Substitutions in a minibinder against a Parcubacteria isoprenyl transferase

Target, isoprenyl transferase from the Parcubacteria group: MTIPQHVAIIMDGNRRWAQAHGLPLAEGYRRGIEAFKNAIPAAIQRNIPVATFWGFSTENWRRSATELNTLFSLFRRAIRESVNWLNQHQARLVISGRLHDFPDDLRRAAEQVMAATQSNTAMVANLALSYGGREEIQHVVKRIAHETKGDERAVEAINEETIGRYLYTSGLPDVDLLIRTGGEKRLSGFLPWQAAYAELYFTDALWPDFDTQELDRALADFSQRKRNFGT

Starting binder, 75 residues: MLTTKEKAEKANEFYNYYRFKKGMSSIDALWAAYDRAKEEFGNLSEVENVLFRVFDYAEEGDTAALNELFDEYAQ

Folding the sequences together gives this model.
């Protein structure tokens, strides 16, 4: 079975899950965090070396103050309590996106978890926070323009490898498999550069209902596609 | 029946009980207090933000912010 080196997941459907069950939004987020926590050891057990999860988009800043306060309360607590759990599974936490957009206490807690897990070797768990793919490209362009200012040779040397070094995901391989839960069949700006050649797997399952059987279905589909092209 | 202030005050008591008296982790205490508020207050949709603010201030030990929040709803 062909194993993807980098799986990316759009964790969609928490709000709809709560609405479908007649529950407050907080319950959907509660279940979504549990599904996220279960997905990491499931990916490790399947020998996936890198997994990226879209936890908070740049568009999510438009949510109500009530919803944002709920999310940030849950993020603070999940991040603060994650070191022991991540270390137990040997998962290394990295973060992609505009982490500085968050309250300082949340940002510092996230930085502390990244430092505390940096030596873990079973998997890189990359959490995309305040992430949008178009903003990432804009960020890359600004950095390259600044660093090559007045250096025509540096400008002429820009290539795909150059761009890769300035991405939030620098040092991670491109995405092999992108999974989106929740029924929508679009990327919504998630990892447009990194996932340009990824196999895309869309499921109607809402993120709180995403389990190891859902993961195994996506992996079997990926393996079948690669087997048909690999030999 | 209960005012928003009274709900906030009770939520603080619930969180402190689970977090500090029972010794539950921060996130487990949050959900235990939330679940108890849901049982005692009913529909939480309109006060959810208030409850989560209470839980955060209680975790931080920010008594001044708690008192300010209670006064905000003292109508």
């Amino acid at each position: 079975m062909t194993i993807p080196q980098h799986v990316a997941i759009i964790m969609d459907g928490n709000r709809r899950w709560a609405q479908a069950h007649g529950l407050p939004l907080a319950e959907g987020y509660r279940r979504g965090i549990e599904a996220f926590k279960n997905a990491i050891p499931a990916a490790i057990q399947r020998n996936i070396p890198v997994a990226t999860f879209w936890g908070f988009s740049t568009e999510n800043w438009r949510r109500s103050a009530t919803e944002l306060n709920t999310l940030f309360s849950l993020f603070r607590r999940a991040i603060r309590e994650s070191v022991n759990w991540l270390n137990q599974h040997q998962a290394r936490l990295v973060i992609s996106g505009r982490l500085h957009d968050f309250p300082d206490d949340l940002r510092r807690a996230a930085e502390q978890v990244m430092a505390a897990t940096q030596s873990n070797t079973a998997m890189v768990a990359n959490l995309a926070l305040s992430y949008g793919g178009r903003e990432e490209i804009q960020h890359v362009v600004k950095r390259i323009a600044h660093e090559t200012k007045g250096d025509e040779r540096a400008v002429e040397a820009i290539n795909e490898e150059t761009i890769g070094r300035y991405l939030y995901t620098s040092g991670l391989p491109d995405v092999d498999l992108l999974i989106r839960t929740g029924g929508e069949k679009r990327l919504s700006g998630f990892l447009p550069w990194q996932a340009a050649y990824a196999e895309l797997y869309f499921t109607d399952a809402l993120w709180p209902d995403f389990d190891t059987q859902e993961l195994d279905r996506a992996l079997a589909d990926f393996s079948q596609r690669k087997r048909n092209f690999g030999t | 029946m209960l005012t928003t202030k009274e709900k906030a005050e009770k939520a603080n008591e619930f969180y402190n009980y689970y977090r500090f008296k029972k010794g539950m982790s921060s996130i487990d205490a949050l959900w235990a207090a939330y679940d108890r508020a849901k049982e005692e207050f009913g529909n939480l949709s309109e006060v959810e933000n208030v409850l989560f603010r209470v839980f955060d201030y209680a975790e931080e030990g920010d008594t001044a912010a708690l008192n300010e929040l209670f006064d905000e709803y003292a109508q």

The site is mostly helical. Binder helices 2 and 3 cover a nonpolar patch around the target's A26 and L74, bordered by its charged E27, R30, R76, R77 and E81. Binder Y15 reaches in from helix 1 to touch the target's R77. Every structure and binding effect here comes from a prediction model, and none is a measurement.

Mutant 1. S26Y and D35Y enter the starting design together. Binder S26 hydrogen bonds to the target's R77 and E81, while binder D35 forms a salt bridge with the target's R30 and lies near its like-charged E27. Carrying both, the binder is predicted to attach far less firmly. The model cannot place it with confidence. A ring may crowd the serine's position, or the salt bridge may be missed, but the effects cannot be separated.

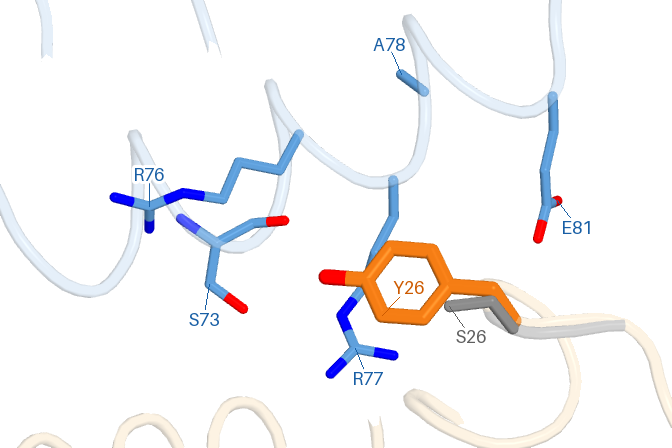
S26Y overlaid on the earlier pose near target R76, R77 and E81, with the old side chain gray, the new one orange and target residues blue. In every panel, a dashed line is a polar contact in that particular model; the text counts only contacts that most of the models share.

Mutant 2. S26D is paired with Y34N. Binder S26 bonds to the target's R77 and E81, and binder Y34 rests against the target's A26 and E27. In this model, the pair appears to leave the binder much worse at binding. No reliable pose emerges. Aspartate could repel the target's E81, and asparagine covers less surface than tyrosine, so either may be responsible.

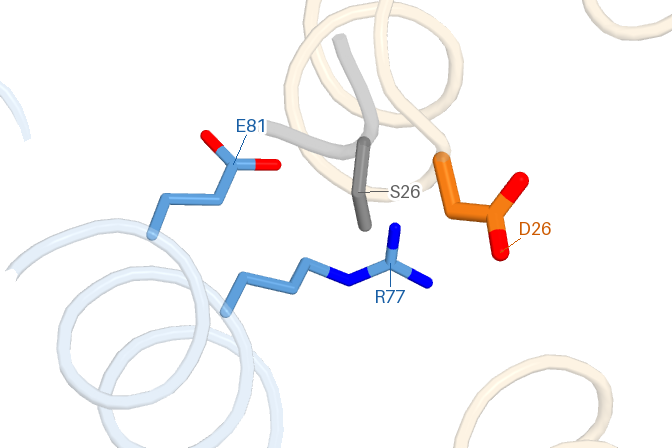
S26D overlaid on the earlier pose, with target R77 and E81.

Mutant 3. I27R replaces a binder isoleucine lying against the target's R77, A78 and E81. The substitution is expected to weaken the complex greatly. The binder's placement becomes uncertain. Arginine might have paired with the target's E81, but it probably pays more for putting a charge beside R77 and giving up nonpolar packing.

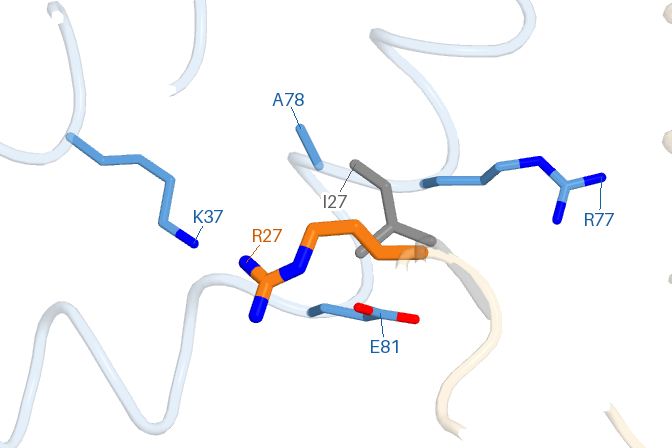
I27R overlaid on the earlier pose, with target K37, R77, A78 and E81.

Mutant 4. N49G removes a side chain on binder helix 3 that leans on the target's T66. Predicted affinity stands far above that of the starting design, and this mutant becomes the working design. G49 only grazes the target's T66, N69 and T70, but contacts appear nearby. Binder N43 and E48 gain hydrogen bonds to the backbone of the target's G22 and L25, respectively, and binder S45 meets the target's P24. Losing the side chain plausibly lets this end of the binder settle closer.

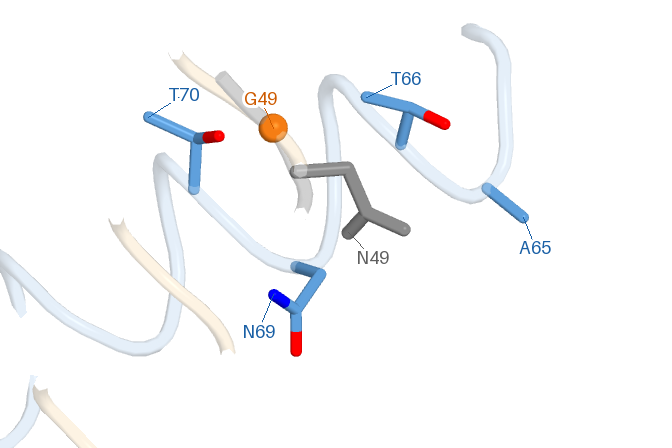
N49G with target T66, N69 and T70.

Mutant 5. F14W is combined with I27F. Binder F14, in helix 1, has no lasting contact with the target. Binder I27 now touches the target's R77 and E81, with a backbone hydrogen bond to the latter. The pair strengthens computed binding, and both substitutions are carried forward. W14 still makes no persistent contact, while F27 keeps the backbone bond and lies against the target's I33, R77 and A78. A ring reaching further into nonpolar surface is an attractive explanation, although neither substitution is tested alone.

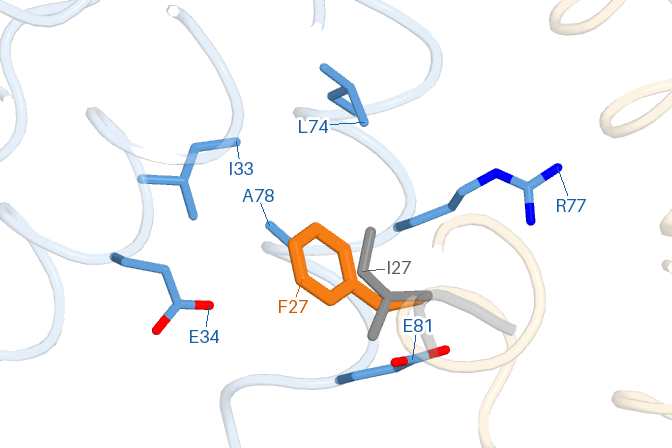
I27F with target I33, L74, R77, A78 and E81.

Mutant 6. K38S shortens a lysine on binder helix 2 that forms a salt bridge with the target's E27 and also sits near its positive R30. With serine here, the binder is predicted to hold more firmly, and K38S joins the working design. S38 has no regular contact with the target. Relief of the repulsion from R30 may outweigh the salt bridge, since such pairs often contribute little when exposed to water.

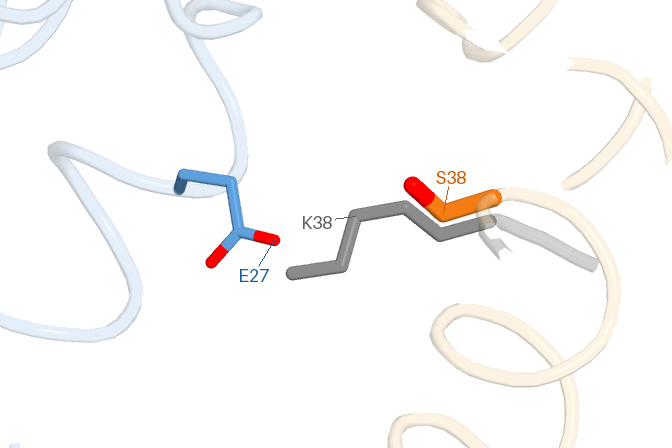
K38S with target E27.

Mutant 7. F55N alters a residue on binder helix 3 whose contact with the target is a backbone hydrogen bond to R77. The model suggests a much poorer binder. It finds no convincing bound arrangement. The contacts do not explain this, as asparagine has the same backbone. The ring may instead support the packing of the binder's own helices.

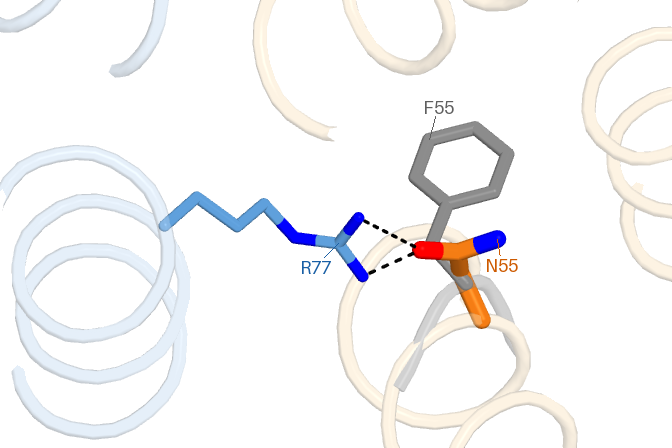
F55N with target R77.

Mutant 8. Y34K swaps out the binder ring that covers the target's A26 and E27. A greatly weakened complex is expected. There is no dependable pose to inspect. Although lysine could pair with the target's E27, a flexible charged chain is probably a poor substitute for a broad, flat surface against A26.

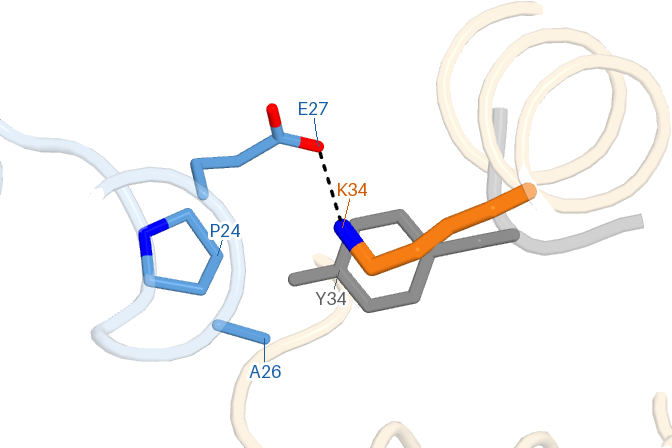
Y34K with target P24, A26 and E27.

Mutant 9. E48D trims one methylene from a binder glutamate that touches the target's A26 and hydrogen bonds to the backbone of its L25 and A26. Modelled affinity falls below that of the working design, which is kept. D48 merely brushes the target's P24, L25 and A26, and the hydrogen bonds are gone. The charge is unchanged, so the likely problem is reach.

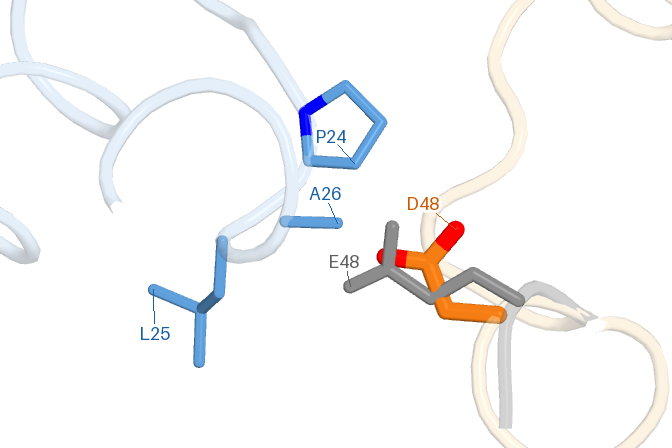
E48D with target P24, L25 and A26.

Mutant 10. F55W enlarges the ring of the binder residue whose backbone bonds to the target's R77. Predicted binding stays about as it is, and F55 is retained. W55 preserves that bond. Binder F27 gains packing against the target's E81, but binder S26 and F27 lose their backbone bonds to it, and binder L30 loses touch with the target's L74. Taken with F55N, this suggests that position 55 needs a large nonpolar ring but gains nothing from extra bulk.

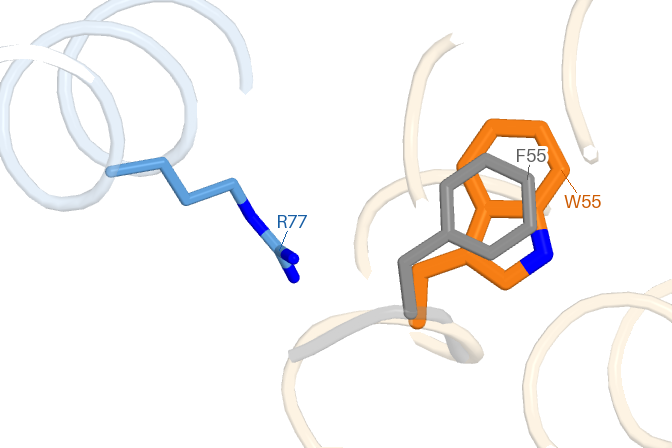
F55W with target R77.

Mutant 11. F27Y adds a hydroxyl to the binder ring lying on the target's I33, R77 and A78. The binder is predicted to attach with about equal firmness, so F27 stays. Y27 repeats that packing and the backbone bond to the target's E81. The hydroxyl seems to find room but no partner.

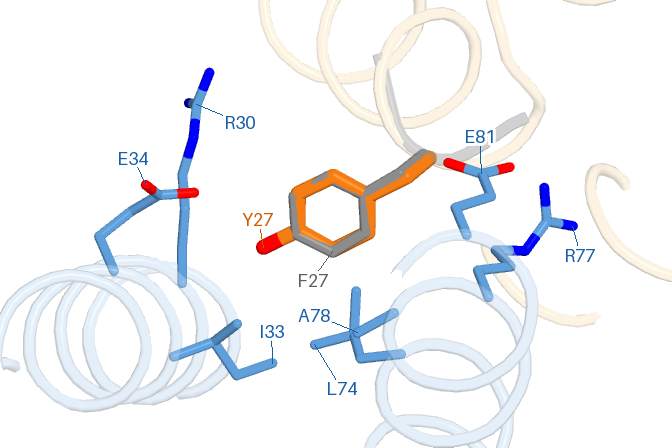
F27Y with target I33, R77, A78 and E81.

Mutant 12. S26T and F27H change neighbors on binder helix 2. S26 bonds to the target's R77 and E81, and F27 contacts the target's I33, R77, A78 and E81. In this model, the pair appears to make binding far worse. The pose is left unresolved. Threonine's added methyl may not fit, or histidine may be too polar for the patch, and this mutant cannot tell the two apart.

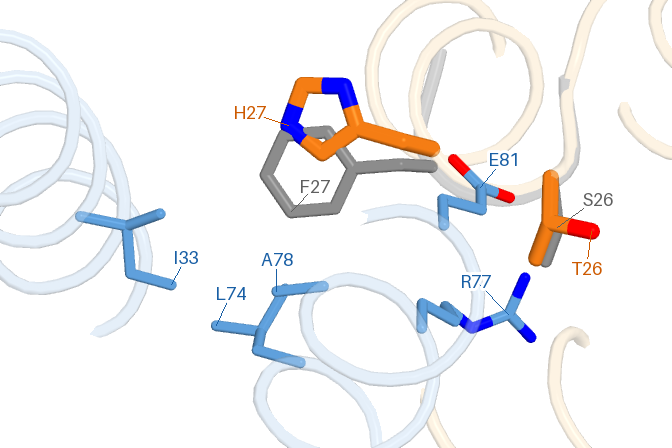
F27H and S26T overlaid on the earlier pose, with target I33, R77, A78 and E81.

Mutant 13. N43H comes with E48I. N43, in a binder loop, bonds to the backbone of the target's G22 and touches its P24, while binder E48 bonds to the backbone of the target's L25 and A26. Together they are expected to weaken the complex severely. The model settles on no trustworthy placement. Isoleucine cannot make glutamate's hydrogen bonds, which fits the E48D result, but the histidine may contribute too.

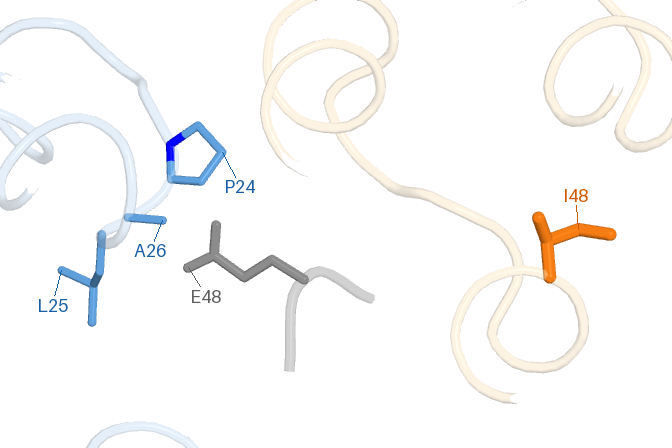
E48I overlaid on the earlier pose, with target P24, L25 and A26.

Mutant 14. F27H is paired with Y34L. Binder F27 sits on the target's I33, R77 and A78, and binder Y34 on its A26 and E27. Computed affinity lies far below that of the working design. No credible complex is obtained. Both positions probably lose packing surface. F27H is shared with mutant 12, which makes it a suspect, but it is never tested alone.

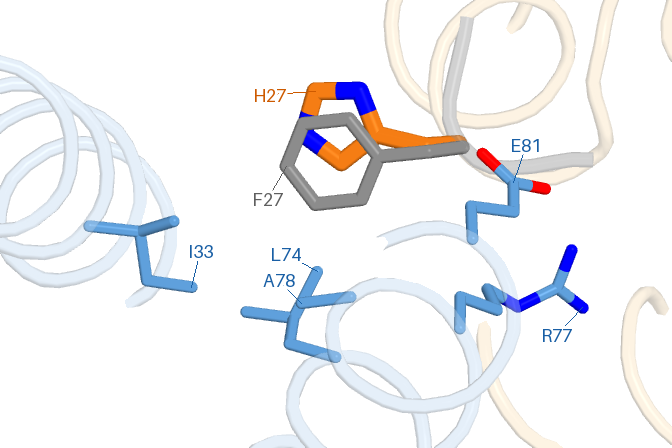
F27H overlaid on the earlier pose, with target I33, R77, A78 and E81.

Mutant 15. F52Y adds a hydroxyl to a ring on binder helix 3 that nestles against the target's A26, T70 and L74. The substitution sharply weakens predicted binding, and F52 is kept. The binder can no longer be positioned reliably. Unlike position 27, this spot probably encloses the ring tip, leaving a hydroxyl neither room nor a partner.

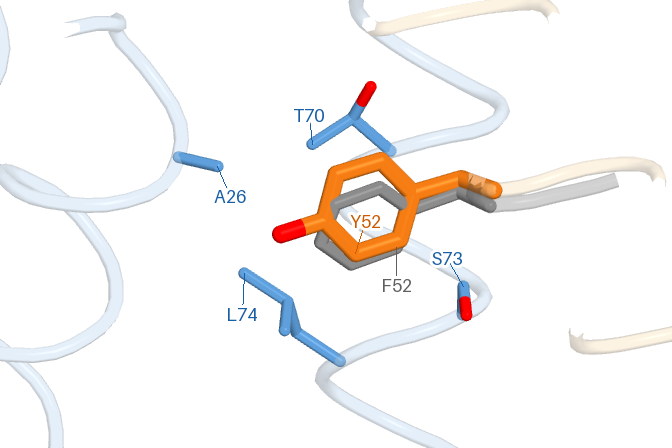
F52Y overlaid on the earlier pose, with target A26, T70, S73 and L74.

The best design is mutant 6, which carries F14W, I27F, K38S and N49G. Its interface is modelled with confidence, and it is predicted to bind far better than the starting design.

Final binder: MLTTKEKAEKANEWYNYYRFKKGMSSFDALWAAYDRASEEFGNLSEVEGVLFRVFDYAEEGDTAALNELFDEYAQ

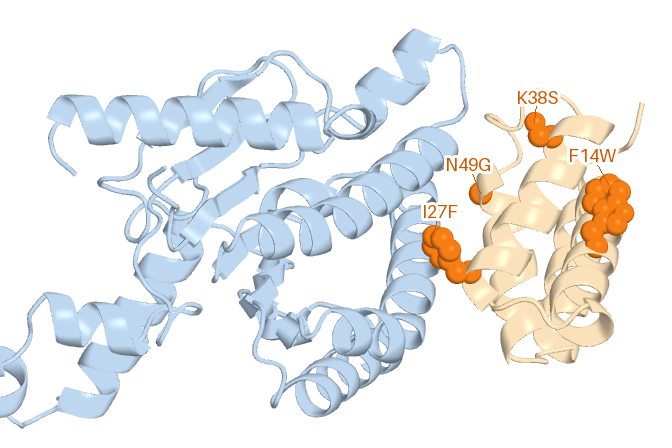
The whole final complex, with the target pale blue, the binder pale orange and side chains that differ from the start as orange spheres.

For this target, the predictions favor a nonpolar center ringed by polar contacts. Binder L30, W31 and F52 cover the target's L74, with phenylalanine preferred to tyrosine at 52. Binder position 27 takes either of those rings against the target's I33, R77 and A78. Tyrosine is the best residue seen at 34, and 55 accepts phenylalanine or tryptophan.

At the rim, the predictions favor glutamate at binder position 48, long enough to reach the target's L25 and A26 backbone, with glycine at 49 and serine rather than lysine at 38. Binder Y15, S26 and D56 engage the target's R77, D35 pairs with its R30, and N43 bonds to its G22. These are reasonable to keep, though none is changed on its own. The choices to avoid, on the model's evidence, are arginine at binder position 27, lysine at 34, aspartate at 48, tyrosine at 52 and asparagine at 55.